The starting design is an antibody Fv modelled against the HPr-rel-A system PqqD family peptide chaperone from Haliea.

Target: MMHGWQLTSHDTLILEEVGDCVAVYSSATGETHLLDALPAEVLSCLSSGACLTHLELAVAVAEVADEPWENWQPQVCNVLERLASMQLVERFAR

Starting design: VH: QVQLVQSGAEVKKPGASVKVSCKAFGYTFTDFPMHWVRQAPGQGLEWVGWIDPEDGDTNYAQKFQGRVTMTRDTSISTAYMELSRLRSDDTAVYYCARGNFGGRNMRIWGQGTMVTVSS VL: DIQMTQSPSSVSASVGDRVTIACRASESIIIMLNWYQQRPGKAPQLLIKAAFRLHSGVPSRFSGSGSGTDFTLTINSLQPEDFATYYCQQYGSLPWTFGGGTKLEIK

Structure prediction before any mutation:
């Protein structure tokens, strides 16, 4: 089964740049999180309502990087698990 | 302003060679790969290859291997594409285009250079 | 080499219409696909990156979708300036390759 990732269902996120970080407010949890650039970019890719696999996210993130997309896979996977623990993203069957 | 300015139109006979130039303005020439793309009259786009201006490394589509040479002169921010042993089906507009850092897209395009190969 | 097939080869539409253009890769390219617009007599212009990401300055009536081998460019509410030829281009593996193009004509 191929799994994608999406924003947590029925959530609205508000993102605001704060220095070198991004503050993210989740309406579903009522919590605010302070995120580095990579987690913030992953959320941005999903904010269109898309359901993307970790491979697709690695390609999307690498679009702004000067490295092969394969080098981003481990970091994206770690970021997704961290964002899931914050209830900001969830796995979804495609 | 970022732009690419190409050399003028060329008319060549079969068997000759052509060298098209592409001068870059408004950005650090060595930071981005330079692509070459051609378009025969009334036809689609065809990727010829690219050059990394920093080290001169190249990648050519198989169809052009052995006939195309891409070079650059970093002192004048200029890329070159030379195509040898010309045939009538090499008649096309040849574009240079600047990619992103990894050469994955073509953001800035030159105006094109018409190369006509006729006997 | 990865072959890219576009359909239809041409489409006629009116200002205000919604148009969908398809692009198929001969093997999976994940989302490593760009879309270009070429107006008559002009160089191509980058429209969409990574299958869905609009390039800077591109109007929001353009959108891209798809993954793997099947991709779609959609233009909502066509404007007069949208009548052009559209090309997909893969960057999944070298050499980069383009689709054959889709010419969008005014009806």

H: and L: mark the binder's heavy and light chains, each numbered sequentially, and target residues have no prefix. CDR-L1 rests on a helical patch around V59 and W69, CDR-L2 reaches E41, L52 and A60, and CDR-H3 meets the loop carrying D66. All structures and binding effects described here are computed, not measured. Each step changes the current lead, the best design so far.

## Step 1

Problem: L:R53 forms a salt bridge with E41 and a hydrogen bond to the A60 backbone, while L:Y91 grazes V59. What does L:R53T+L:Y91I do?

Solution: It ranks far worse and is dropped. No reliable pose emerges, but short, neutral threonine probably cannot replace the salt bridge. L:Y91I may also contribute.

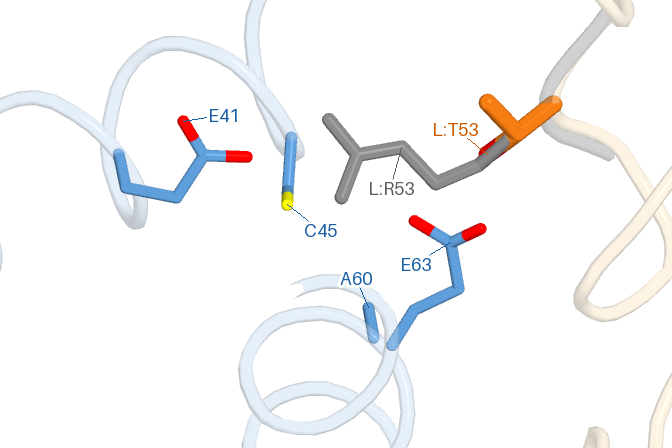
L:R53T, overlaid on the earlier pose, with the old side chain gray, the new one orange, and target E41, C45, A60 and E63 blue. Throughout, dashed lines are the polar contacts of just the one model drawn; some don't hold up in repeat predictions, and the text doesn't count them.

## Step 2

Problem: L:M32 lies against V59 and W69, and framework residue L:K49 brushes E63. How does L:M32I+L:K49H fare?

Solution: The pair comes out behind in the prediction, with uncertain placement. Branched isoleucine may fit less well than flexible methionine, and histidine would reduce positive charge near E63.

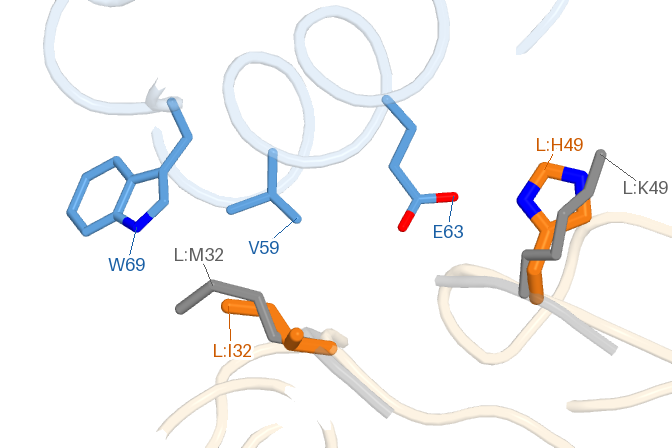
L:M32I+L:K49H beside target V59, E63 and W69.

## Step 3

Problem: L:M32 covers V59 and W69, while L:R53 holds E41 and A60. What follows from L:M32P+L:R53K?

Solution: This is expected to reduce affinity sharply. The new contacts are unresolved, though proline could distort CDR-L1 and uncover the hydrophobic patch.

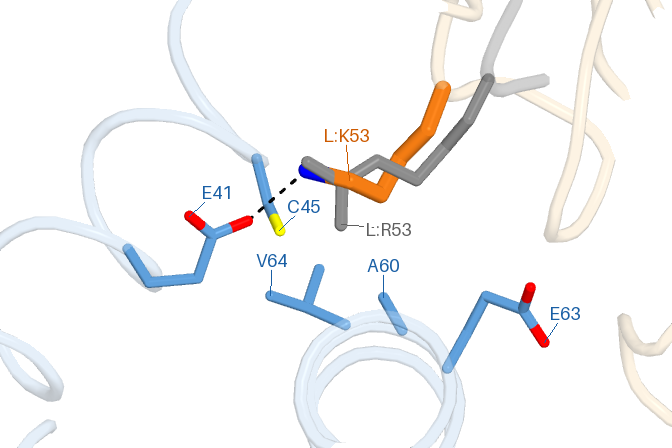
L:R53K among target E41, C45, A60, E63 and V64.

## Step 4

Problem: H:F101 leans on D66, and L:I31 on E56, V59 and A60. Where does H:F101K+L:I31F rank?

Solution: It ranks far worse, without a dependable pose. Phenylalanine may crowd the helix, or lysine may sacrifice useful ring packing in CDR-H3.

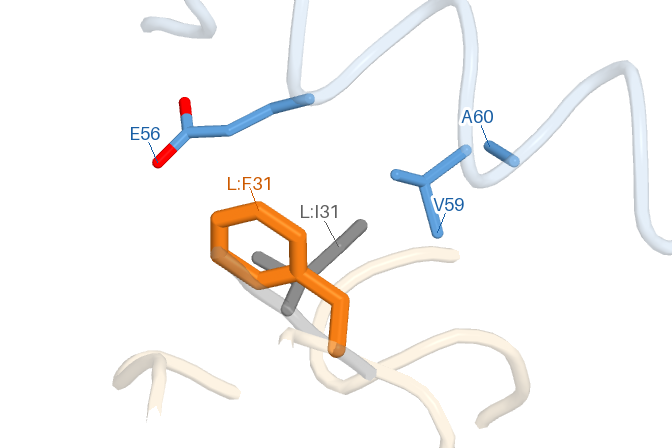
L:I31F beside target E56, V59 and A60.

## Step 5

Problem: H:N100 and H:N105, both in CDR-H3, only skim E63. What happens with H:N100F+H:N105Q?

Solution: The changes are expected to hurt, so the start remains the current lead. Placement is uncertain, but both add bulk without a charge to complement E63, which may be unfavorable.

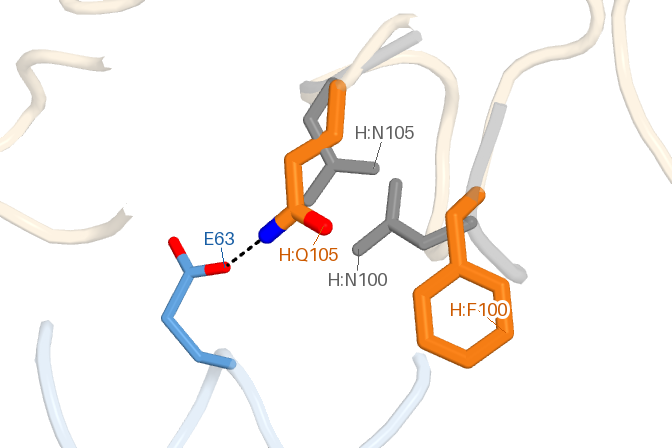
H:N100F+H:N105Q near target E63.

## Step 6

Problem: H:R104 hydrogen-bonds to the backbone of A62 and E67, and H:N105 skims E63. What does H:R104Y+H:N105K do?

Solution: It ranks better and becomes the current lead. H:Y104 rests against E63 and hydrogen-bonds to its backbone, while H:K105 and L:R53 each gain a salt bridge to E63. Charge pairing plausibly helps, though neither change is tested alone.

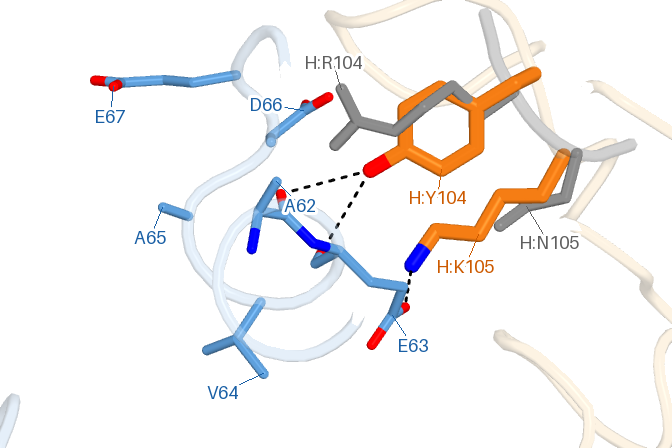
H:R104Y+H:N105K along target A62 through E67.

## Step 7

Problem: L:I30 now contacts L55, E56, V59 and W69, and L:F52 contacts C45, L52 and A60. How does L:I30E+L:F52L compare?

Solution: It falls far behind in the prediction, with no trustworthy pose. Glutamate would bring negative charge onto a largely nonpolar patch beside E56, and leucine may cover less surface than phenylalanine.

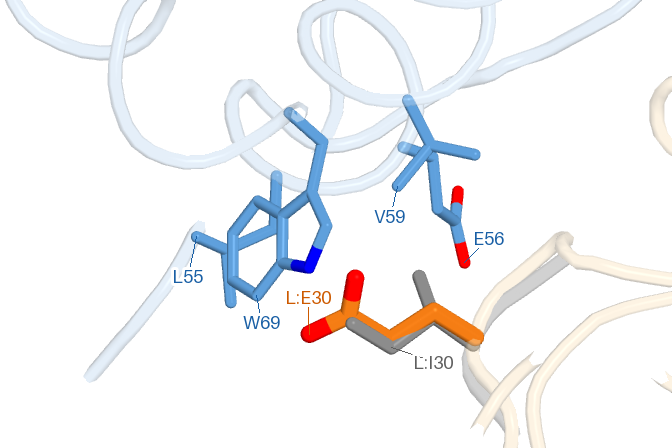
L:I30E, overlaid on the earlier pose, with target L55, E56, V59 and W69.

## Step 8

Problem: L:R53 bridges E41 and E63 and hydrogen-bonds to the A60 backbone. What does L:R53K do alone?

Solution: The ranking is about level, and the current lead keeps arginine. Lysine makes the same three interactions, suggesting that either long, positive side chain suits this site. That points toward proline as the trouble in step 3.

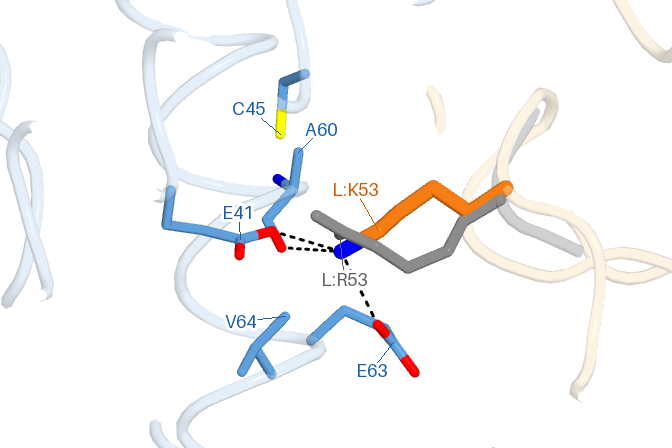
L:R53K with target E41, C45, A60, E63 and V64.

## Step 9

Problem: L:A50 sits against E63, near the links from L:R53 to E41, E63 and A60. What comes of L:A50H+L:R53H?

Solution: A large loss of affinity is predicted, and the pose is unsettled. Histidine may be too bulky at L:50, or too short and weakly charged at L:53.

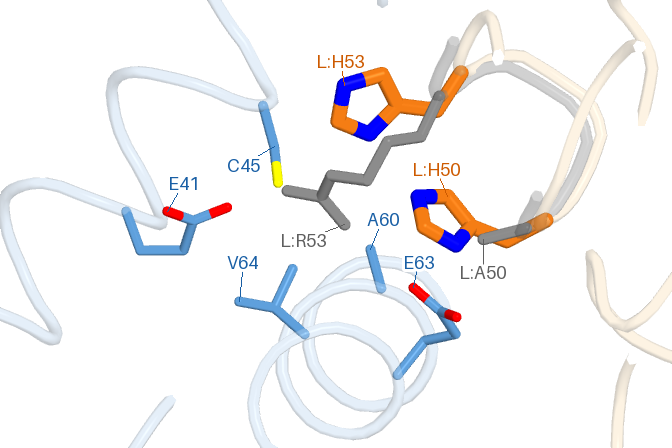
L:A50H+L:R53H near target E41, A60 and E63.

## Step 10

Problem: L:R53 pairs with E41 and E63 and bonds to the A60 backbone. How does L:R53Y fare?

Solution: It ranks far worse. Tyrosine hydrogen-bonds to E41 and lies against A60, E63 and V64, but both salt bridges vanish. H:F101 and H:G102 also lose their backbone hydrogen bonds to D66, and H:Y104 its packing against E63. Added packing apparently cannot replace the charge.

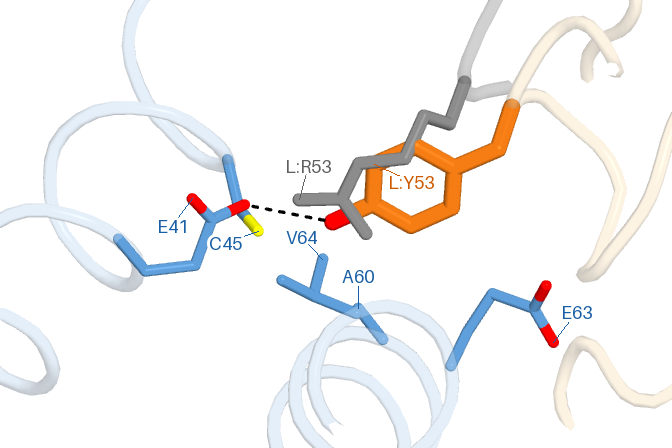
L:R53Y among target E41, A60, E63 and V64.

## Step 11

Problem: L:M32 presses against V59 and W69. What is the effect of L:M32G?

Solution: This single change is expected to hurt greatly. No reliable pose shows why, but glycine removes the hydrophobic side chain and may loosen CDR-L1.

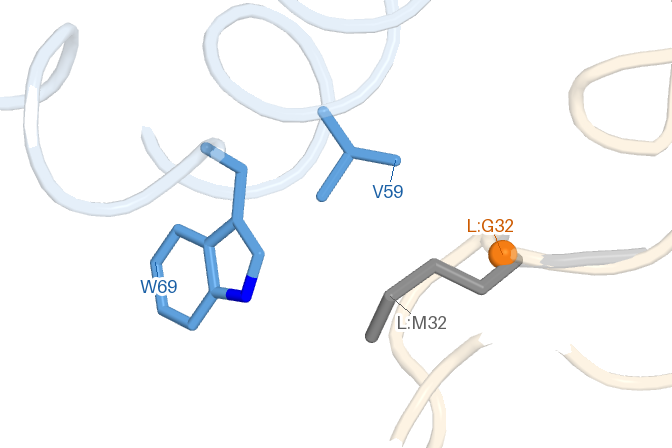
L:M32G beside target V59 and W69.

## Step 12

Problem: H:N100 now touches and hydrogen-bonds to D66, while L:I30 meets L55, E56, V59 and W69. Where does H:N100F+L:I30V land?

Solution: The prediction puts it far behind, with contacts unresolved. Phenylalanine lacks asparagine's hydrogen-bonding amide, and valine has less reach than isoleucine. Either could matter.

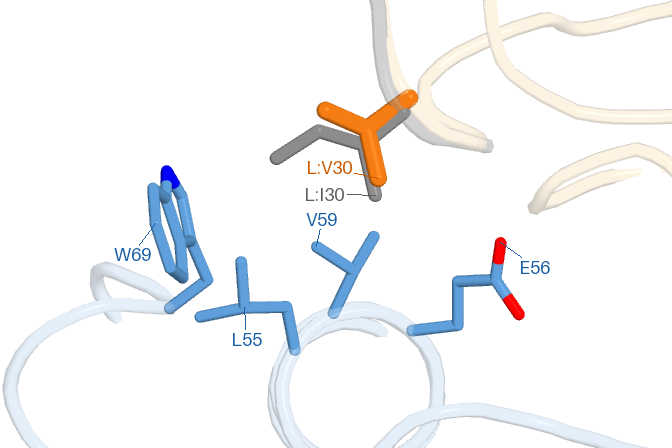
L:I30V, overlaid on the earlier pose, with target L55, E56, V59 and W69.

## Step 13

Problem: L:I30 fills the patch around V59, and L:R53 engages E41, E63 and A60. What happens with L:I30G+L:R53K?

Solution: It ranks far worse and cannot be placed reliably. Since L:R53K alone is about neutral, losing the isoleucine's packing is the likely cause.

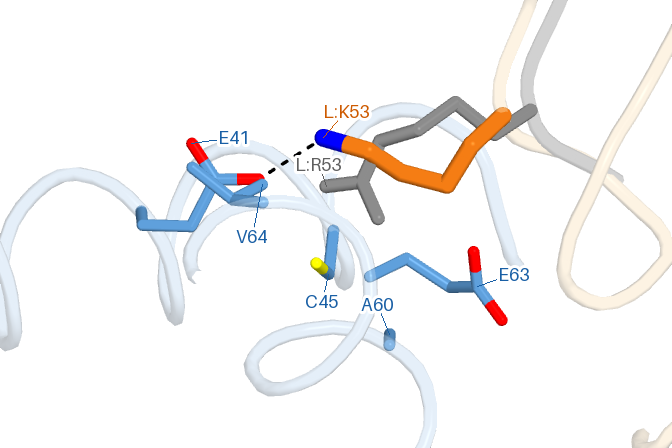
L:R53K near target E41, A60 and E63.

## Step 14

Problem: H:G102 makes a backbone hydrogen bond to D66, and H:R107 has no lasting target contact. What does H:G102L+H:R107L do?

Solution: The pair is expected to enhance affinity and is carried forward. H:L102 keeps the hydrogen bond and settles against D66, E67 and P68, although H:Y104 loses its packing against E63. The added loop coverage may explain the gain, but H:L107, still without steady contact, could contribute indirectly.

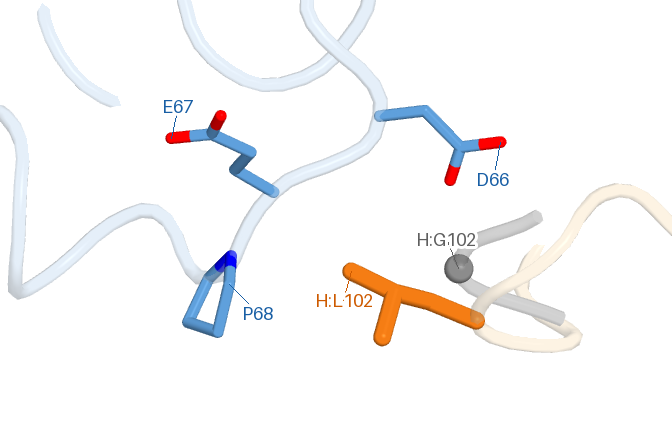
H:G102L beside target D66, E67 and P68.

## Step 15

Problem: H:Y104 now only grazes P68. How does H:Y104Q compare?

Solution: It comes out ahead in the prediction and becomes the current lead. Glutamine makes no persistent target contact, so the contacts do not explain the gain.

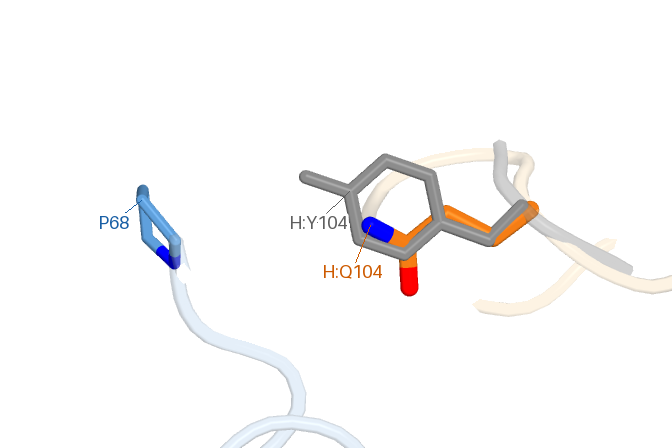
H:Y104Q with target P68.

## Step 16

Problem: L:I31 nestles against E56, V59 and A60. What follows from L:I31N?

Solution: Predicted affinity drops steeply, and the change is set aside. The pose is uncertain, but asparagine is similar in size to isoleucine, so its polarity probably suits this patch poorly.

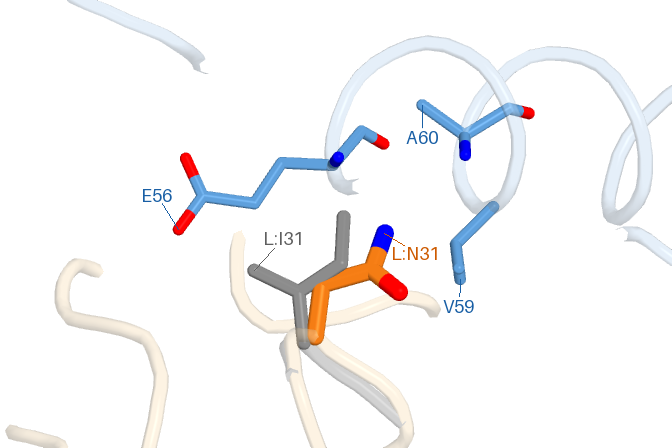
L:I31N, overlaid on the earlier pose, with target E56, V59 and A60.

## What the target wants

The best design comes from step 15 and ranks far better than the start, with a confidently predicted interface. It carries H:G102L+H:R104Q+H:N105K+H:R107L and an unchanged light chain.

Final design: VH: QVQLVQSGAEVKKPGASVKVSCKAFGYTFTDFPMHWVRQAPGQGLEWVGWIDPEDGDTNYAQKFQGRVTMTRDTSISTAYMELSRLRSDDTAVYYCARGNFLGQKMLIWGQGTMVTVSS VL: DIQMTQSPSSVSASVGDRVTIACRASESIIIMLNWYQQRPGKAPQLLIKAAFRLHSGVPSRFSGSGSGTDFTLTINSLQPEDFATYYCQQYGSLPWTFGGGTKLEIK

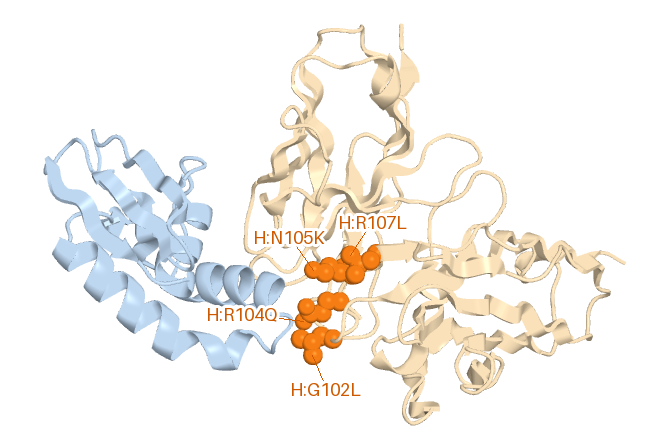
The final complex, with the target pale blue, the binder pale orange, and side chains that differ from the start as orange spheres.

The predictions favor hydrophobic side chains on the helical patch around V59, specifically L:I30, L:I31 and L:M32. Nearby, L:F52 covers C45, L52 and A60, and L:S67 hydrogen-bonds to E56 and R94, though neither is tested alone.

Around E41 and E63, they favor positive charge: arginine or lysine at L:53, with H:K105 and L:K49 also pairing with E63. At the target's loop, the preferred design hydrogen-bonds to D66 through H:N100, H:F101 and H:L102, with the leucine adding packing. Glutamine outranks tyrosine at H:104 in that setting.

The clearest things to avoid, according to the predictions, are glycine at L:30 or L:32, polar asparagine at L:31, and an uncharged ring at L:53.